Client: A phenylalanine on a helix of TssJ, a type VI secretion system lipoprotein from Alphaproteobacteria, sits among the side chains of my 68-residue minibinder.

The target sequence is: MITRRLLFTLPAALTLPAALPGCAGAPPPPAVLNLTMQGGADQNPDPVGKPASVAVRVFQLAATAKFERADVFALIEREATTLGTDGLGSEEFVLAPGETRKIERELKKGVQFIGAIALFRDIDRAKWRQIAPAPSSGPVNLMLKTAGITATLAAA

The starting binder is: SEEAEEEFLREFRRLEKELEDLMEKLREIIESAGEMSPEERDYAFRKIAHDFYVLFVDFGSLFKRFLQ

Structure prediction before any mutation:
């Protein structure tokens, strides 16, 4: 009485854990950006050295590579094509010298970074681009500052 | 006030002169475009467009400041 050769069918051991109904918790809270924008008293000087208002654009980003490699003109003129799936939206503001503005925005799903650009008059010499990480849930507090021809973006 | 109106007109004339200067730069770019490489021409037109945008932000800021 010889056991016939069993075709070894490796059971596709579904290593999937048993999913219990009702084990899904409440979804995490949405990510919320609290952004303070501070226009420096000396920002964006005109040809006679007078400080001027500056347009800034704030981007919600899924990834940074296309944003970091783009020139400023591509970001402004062809945002969707330039950023592709990395770009999840943007908003523009104008900051007067010495102005402080605060905004609160719920971040779109998939945002991992906040990008900012400042459209300085002397764009070829400016530090006009910045990036900061964004959480997948809950608040993040950022400060966007302009001083001279430099933009900074950091945790507030 | 009369003093605020005089300052507005002074600043407006300054921006108007900058606009005239940008229009002249644009004319020069157009007249020399055939002698530029494609990369030089693309950059020149994009840069001048940026310069116009910056100037219009300056006009908007001036109007906002004096209408408050």
């Amino acid at each position: 009485m010889i056991t016939r050769r069993l075709l070894f069918t490796l059971p596709a051991a579904l290593t999937l854990p048993a999913a219990l109904p009702g084990c899904a918790g409440a979804p995490p809270p949405p990510a919320v950006l609290n952004l303070t924008m501070q226009g420096g008293a000396d920002q964006n000087p005109d040809p006679v050295g007078k400080p001027a208002s500056v347009a800034v654009r704030v981007f919600q980003l899924a990834a940074t590579a296309k944003f970091e490699r783009a020139d400023v003109f591509a970001l402004i003129e062809r945002e969707a094509t330039t950023l592709g799936t990395d770009g999840l939206g943007s908003e523009e503001f104008v900051l007067a010298p010495g102005e402080t503005r605060k905004i609160e925005r719920e971040l779109k799903k998939g945002v991992q970074f906040i990008g900012a650009i400042a459209l300085f008059r002397d764009i070829d010499r400016a530090k006009w681009r910045q990036i900061a990480p964004a959480p997948s849930s809950g608040p993040v507090n950022l400060m966007l500052k302009t001083a001279g021809i430099t933009a900074t973006l950091a945790a507030a | 006030s009369e003093e605020a109106e005089e300052e507005f007109l002074r600043e407006f004339r300054r921006l108007e002169k900058e606009l005239e200067d940008l229009m002249e730069k644009l004319r020069e770019i157009i007249e020399s475009a055939g002698e530029m490489s494609p990369e030089e021409r693309d950059y020149a037109f994009r840069k001048i467009a940026h310069d116009f945008y910056v100037l219009f932000v300056d006009f908007g800021s001036l109007f906002k400041r004096f209408l408050q």

Consultant: That is the target's F73, which faces the binder's second helix. The structures here are computed rather than measured, as is every verdict on whether a substitution strengthens, weakens or maintains binding. Each variant is made from, and compared with, the best design so far, called the template.

Client: Binder D58, on the second helix, forms a salt bridge with target R121. How would you describe the impact of D58N on binding?

Consultant: Positive, most likely, so this variant becomes the template. N58 gives up the salt bridge, but rests against target S53 and hydrogen bonds to its backbone. A neutral amide can donate as well as accept hydrogen bonds, which may suit this loop better than a carboxylate.

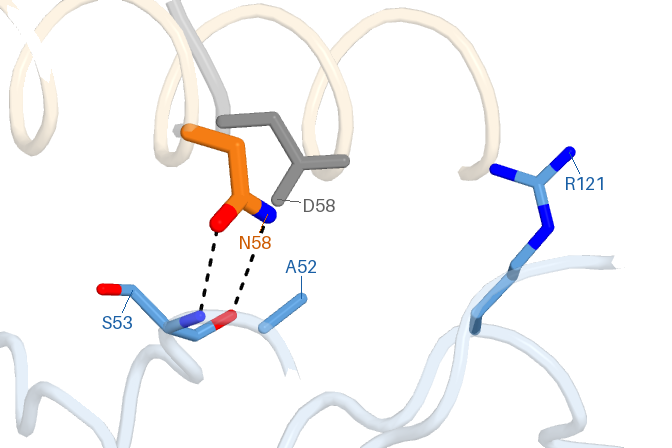
D58N is shown near target A52, S53 and R121, with the old side chain gray, the new one orange and target residues blue. These views use one predicted model apiece and draw its polar contacts as dashes; the description keeps to bonds found in a majority of the models.

Client: On the binder's first helix, E11 lies against target K50 and pairs with its charge. Would E11D make a stronger or a weaker candidate?

Consultant: Neither; it is predicted to be equivalent, and the template stays. D11 keeps the salt bridge without the packing, so the shorter acid seems sufficient.

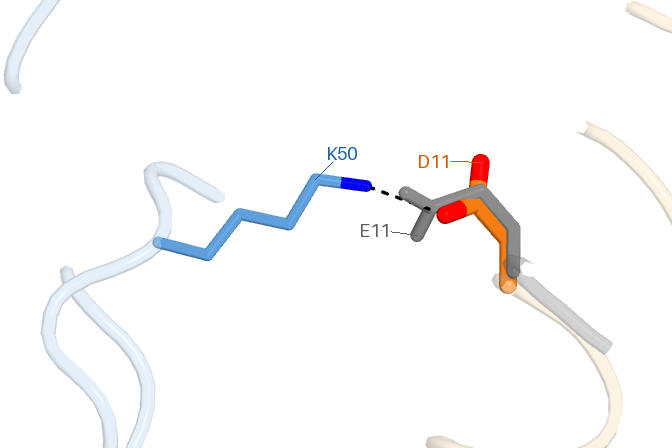
E11D is shown beside target K50.

Client: Binder R46, on the second helix, touches target F73 and E77, forming a salt bridge with E77 while close to the positive R78. True or false: R46Y would boost affinity.

Consultant: False; predicted affinity falls sharply. The variant has no reliable modelled placement, so its contacts cannot be described. Losing the charge pairing with target E77 is a plausible cause.

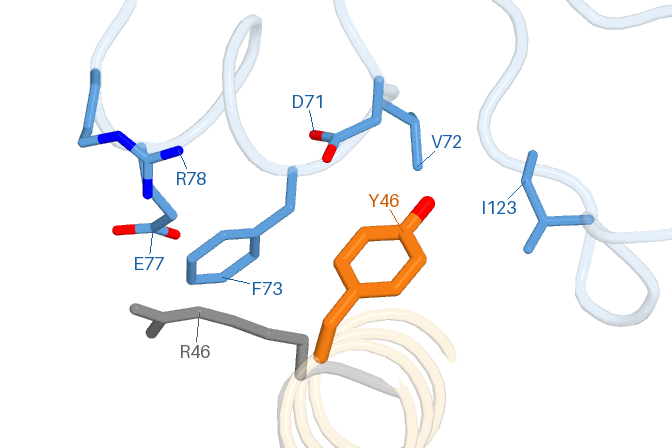
R46Y is shown with target D71, F73, E77 and R78.

Client: Binder H50, a turn further along, nestles against target F73, L119 and I123 and hydrogen bonds to the backbone of F120. Is H50M beneficial, detrimental or neutral?

Consultant: Detrimental in the prediction, by a wide margin. M50 keeps those hydrophobic neighbours and adds target V72 and I76, but the hydrogen bond disappears, and binder Y53 leaves target A55. Extra nonpolar contact apparently cannot replace a polar anchor here.

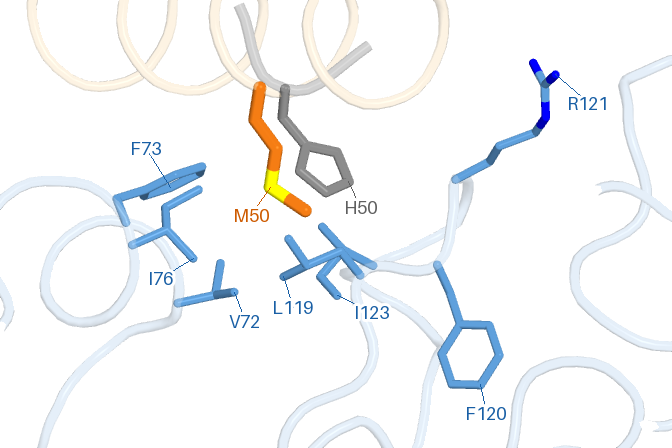
H50M is shown among target V72, F73, I76, L119, F120 and I123.

Client: Binder Y43, early in the second helix, leans on target F73 and hydrogen bonds to D124. What impact would Y43W have?

Consultant: A negative one, by prediction. W43 still meets target F73, but makes no bond to D124. The indole probably cannot place its donor where the tyrosine hydroxyl sits.

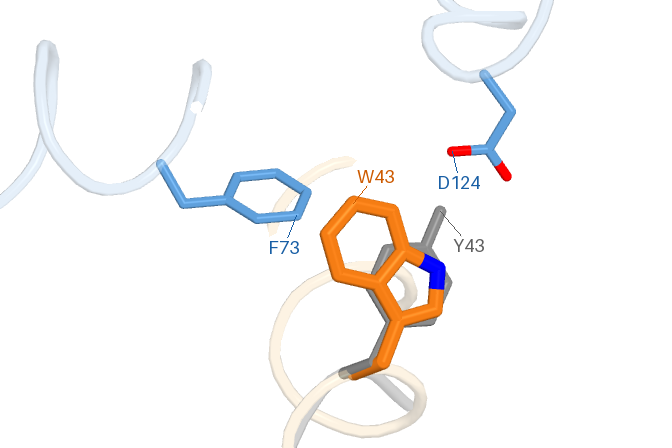
Y43W is shown with target F73 and D124.

Client: Binder S61, late in that helix, hydrogen bonds to target S53. Is the S61A variant a stronger or a weaker candidate?

Consultant: Neither; computed binding is about the same, so S61 stays. A61 only grazes target S53, and binder Y53 loses contact with target A55. The serine's hydrogen bond appears dispensable.

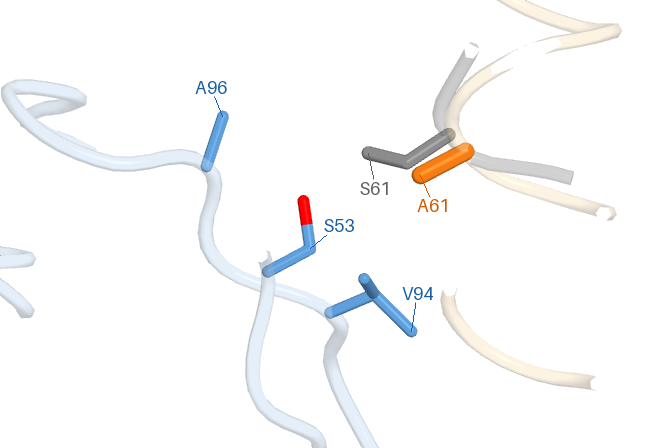
S61A is shown near target S53, V94 and A96.

Client: Back to binder Y43, with its ring on target F73 and its bond to D124. True or false: Y43L would raise affinity.

Consultant: False; modelled affinity goes down. L43 hardly reaches target F73 and cannot hydrogen bond to D124. Binder K47 trades its contact with target I123 for a salt bridge to D124, which seemingly fails to compensate.

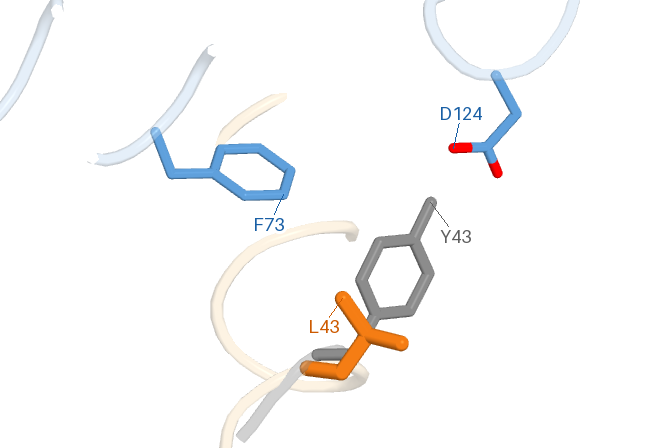
Y43L is shown with target F73 and D124.

Client: Y43F keeps the ring that meets target F73 and removes the hydroxyl that meets D124. Choose one label: beneficial, detrimental or neutral.

Consultant: Detrimental, with a large predicted loss. F43 merely brushes target D124 and no longer rests on F73. Tryptophan, leucine and phenylalanine all lose the hydrogen bond, suggesting that the hydroxyl matters and may help seat the ring. The contacts do not clearly explain why phenylalanine fares worst.

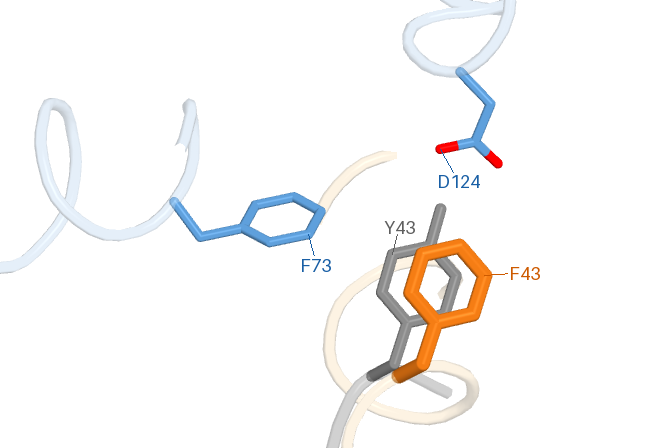
Y43F is shown with target F73 and D124.

Client: The template still has H50, against target F73, L119 and I123 and bonded to the F120 backbone. How would you describe the impact of H50Y?

Consultant: Positive, according to the prediction, and it joins D58N in the template. Y50 keeps those contacts, reaches target V72 and I76, and hydrogen bonds to the backbones of both L119 and F120. Elsewhere, binder E18, V54 and V57 gain packing against target P47, L119 and A55 respectively, while binder Y53 and N58 lose theirs against target A55 and S53. Methionine reaches the same hydrophobic residues, so tyrosine's advantage probably lies in filling the pocket while also bonding to the backbone.

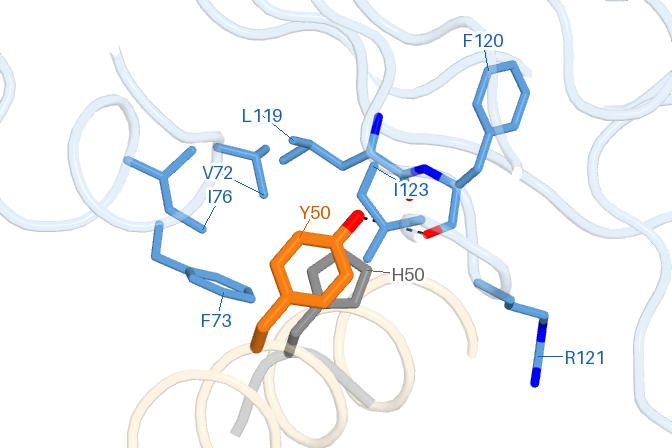
H50Y is shown among target V72, F73, I76, L119, F120 and I123.

Client: Binder Y53, midway along the second helix, hydrogen bonds to target E92 and touches L119. Would Y53R be stronger or weaker?

Consultant: Neither, as modelled, so Y53 remains. R53 gives up both contacts, settles against target I76 and approaches the like charge of target R57. The position seems tolerant, although the contacts do not show why this costs so little.

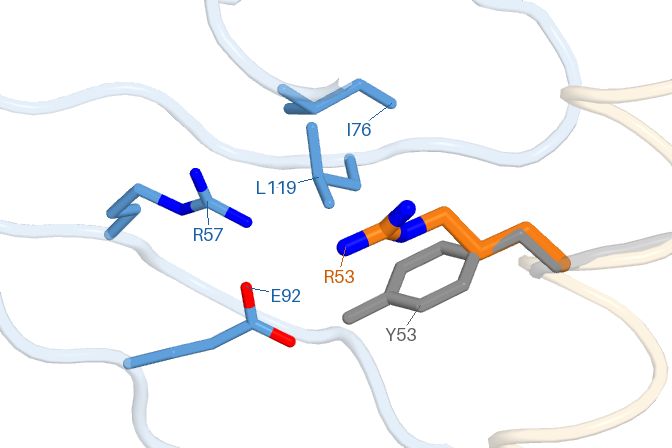
Y53R is shown with target R57, I76, E92 and L119.

Client: Binder E35, at the end of the first helix, has no stable contact with the target. True or false: E35K would boost affinity.

Consultant: False; expected affinity stays level, and the template is unchanged. K35 makes no lasting contact either, so the charge reversal is probably too distant to matter.

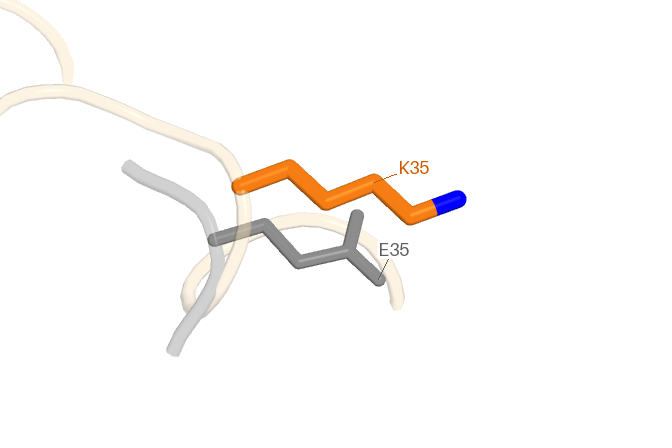
E35K is shown with no target residue close enough to be drawn.

Client: Binder R65, near the end of the second helix, just grazes target S53. Which label fits R65H: beneficial, detrimental or neutral?

Consultant: Neutral by prediction, and it is not carried forward. H65 skims target A96, and binder N58 gains a hydrogen bond to target R121 without evident benefit. This edge position appears to contribute little.

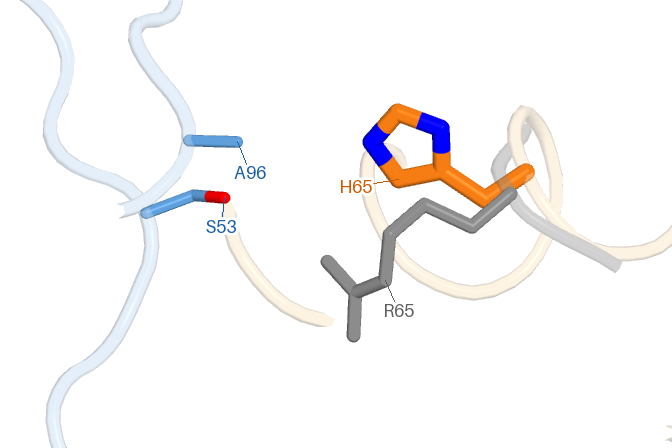
R65H is shown near target S53 and A96.

Client: Binder L55 is on the second helix but makes no persistent target contact. What is the impact of L55F?

Consultant: Negative, in the computed comparison. F55 does not engage the target either, yet binder E18 loses target P47 and binder V54 loses target L119. The bulkier ring may disturb how the binder's helices fit together, indirectly shifting the interface.

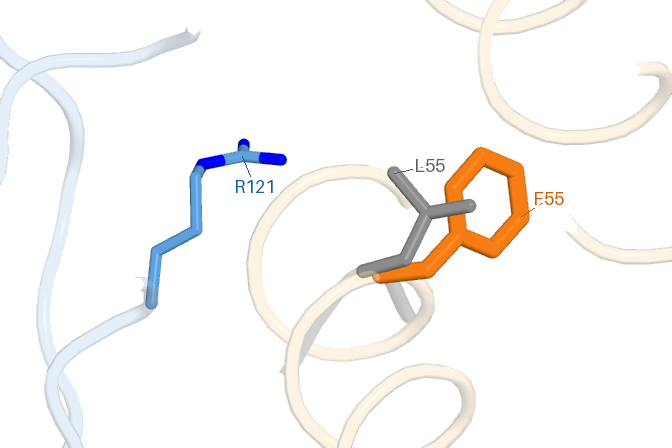
L55F is shown with target R121.

Client: In the current template, E11 lies against target K50. Would E11Y give a stronger or a weaker candidate?

Consultant: Weaker, the prediction suggests. Y11 makes only glancing contact with target K50 and A52, and binder R14, E18 and V54 lose their packing against target K50, P47 and L119 respectively. Since aspartate is tolerated in the earlier template, an acid probably suits this lysine better than a large ring.

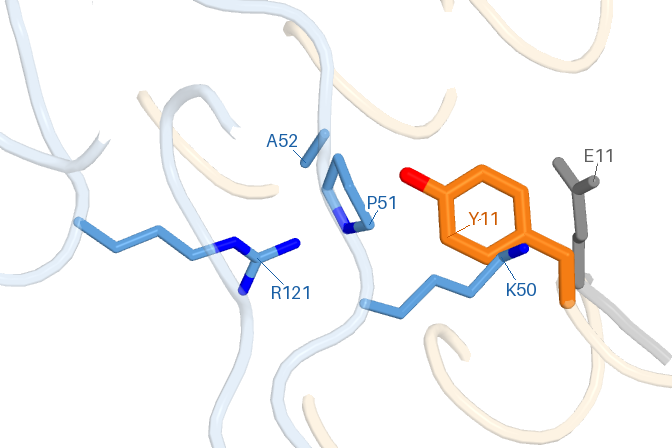
E11Y is shown near target K50, P51, A52 and R121.

Client: Binder V54, in the middle of the second helix, sits against target L119 and R121. True or false: V54Y would increase affinity.

Consultant: False; predicted affinity drops. Y54 keeps target R121 but exchanges L119 for A52. Binder Y50 and N58 gain packing against target F120 and S53, while binder E18 and V57 lose target P47 and A55. The ring seems too large for the valine's place, and its neighbours shift.

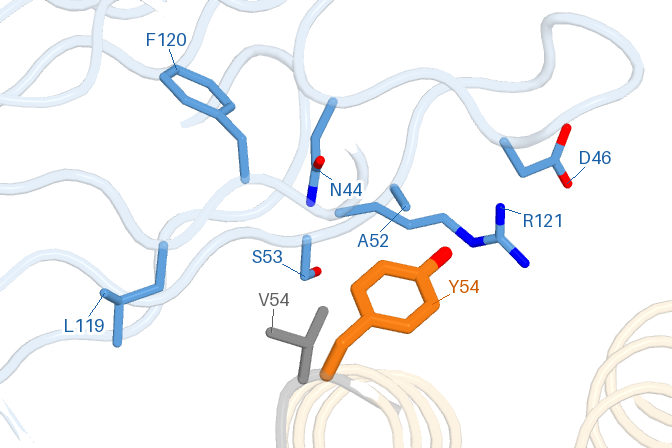
V54Y is shown among target A52, S53, L119, F120 and R121.

Client: Binder E7, early in the first helix, lightly brushes target K50. Is E7G beneficial, detrimental or neutral?

Consultant: Neutral, as computed, so the template keeps E7. G7 has no regular target contact. The original touch probably adds little, and even glycine, which tends to destabilize helices, seems tolerated here.

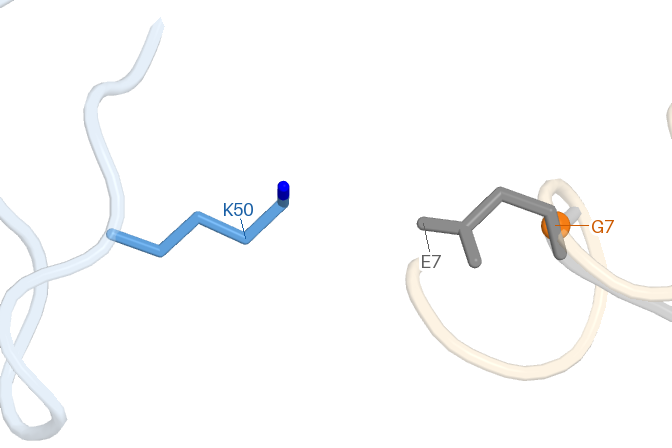
E7G is shown with target K50.

Client: Return to binder S61 and its hydrogen bond to target S53. How would you describe the impact of S61N?

Consultant: Strongly negative, by prediction. N61 loses that bond and lies against target V94. Binder Y53 gains a hydrogen bond to target R57 and contact with I76, but binder E18, V54 and V57 lose their packing against target P47, R121 and A55. Alanine also lacks the serine's bond and is tolerated, so the likelier problem is a larger side chain displacing the binder.

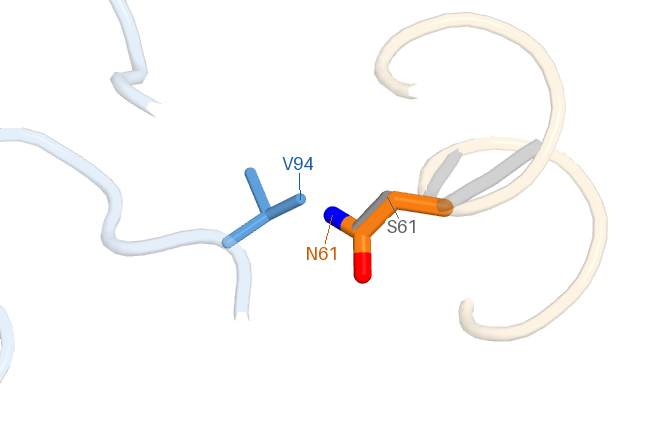
S61N is shown near target V94, with the old binder laid onto the new pose.

Client: Binder K47, on the second helix, lies along target F73 and I123. Would K47M be a stronger or a weaker candidate?

Consultant: Much weaker, as modelled. M47 keeps target I123 but loses F73, and binder E18 leaves target P47. Lysine may offer the aromatic ring both a hydrocarbon chain and a favorable positive charge, a combination methionine lacks.

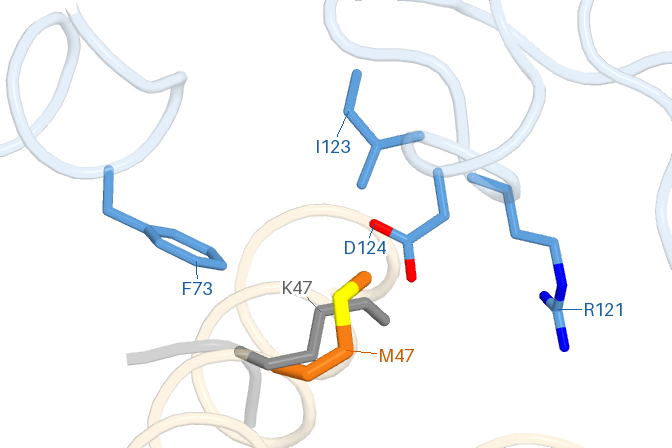
K47M is shown with target F73, R121, I123 and D124.

Client: Binder N58 hydrogen bonds to the backbone of target S53. True or false: N58Q would boost affinity.

Consultant: False; predicted affinity holds level, so N58 stays. Q58 makes the same backbone bond, though binder R14 and V54 lose their packing against target K50 and L119. The amide seems to matter more than the side chain's length.

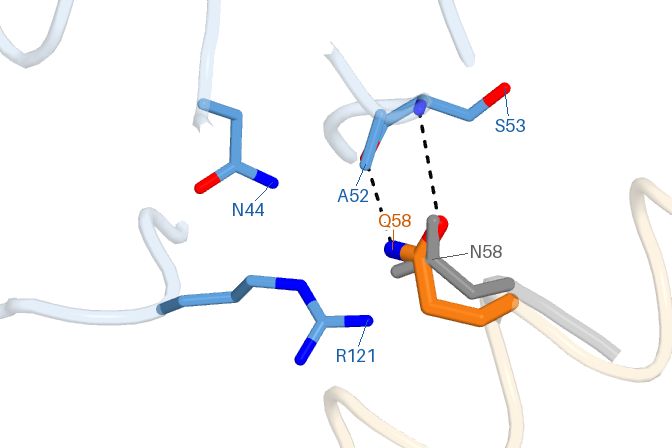
N58Q is shown near target N44, A52, S53 and R121.

Client: Which design is the best overall?

Consultant: The template carrying D58N and H50Y. It is predicted to bind far better than the starting design, and its interface is modelled with confidence.

Its sequence is: SEEAEEEFLREFRRLEKELEDLMEKLREIIESAGEMSPEERDYAFRKIAYDFYVLFVNFGSLFKRFLQ

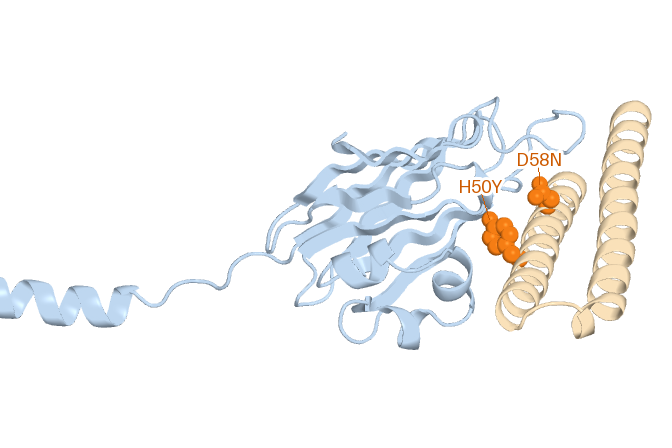
The whole final complex is shown with the target pale blue, the binder pale orange and the side chains that differ from the start as orange spheres.

Client: So what does this target want from a binder?

Consultant: The predictions favor a helix laid across the target's hydrophobic patch around F73, L119 and I123, secured by polar bonds. At binder position 50, they prefer a tyrosine that fills the pocket and bonds to the target backbone. Around target F73, they favor binder Y43 with its hydroxyl on target D124, binder R46 paired with target D71 and E77, and lysine at binder position 47.

Further along the binder, they favor a compact valine at 54, a neutral amide at 58 for the backbone of target S53, and a small residue at 61. An acid at binder position 11 suits target K50, while binder positions 7, 35, 53 and 65 tolerate the substitutions tried. The predictions argue against added bulk at binder positions 11, 54, 55 and 61, and against trading the hydrogen bonds or charges at 43, 46, 47 and 50 for hydrophobic contact alone.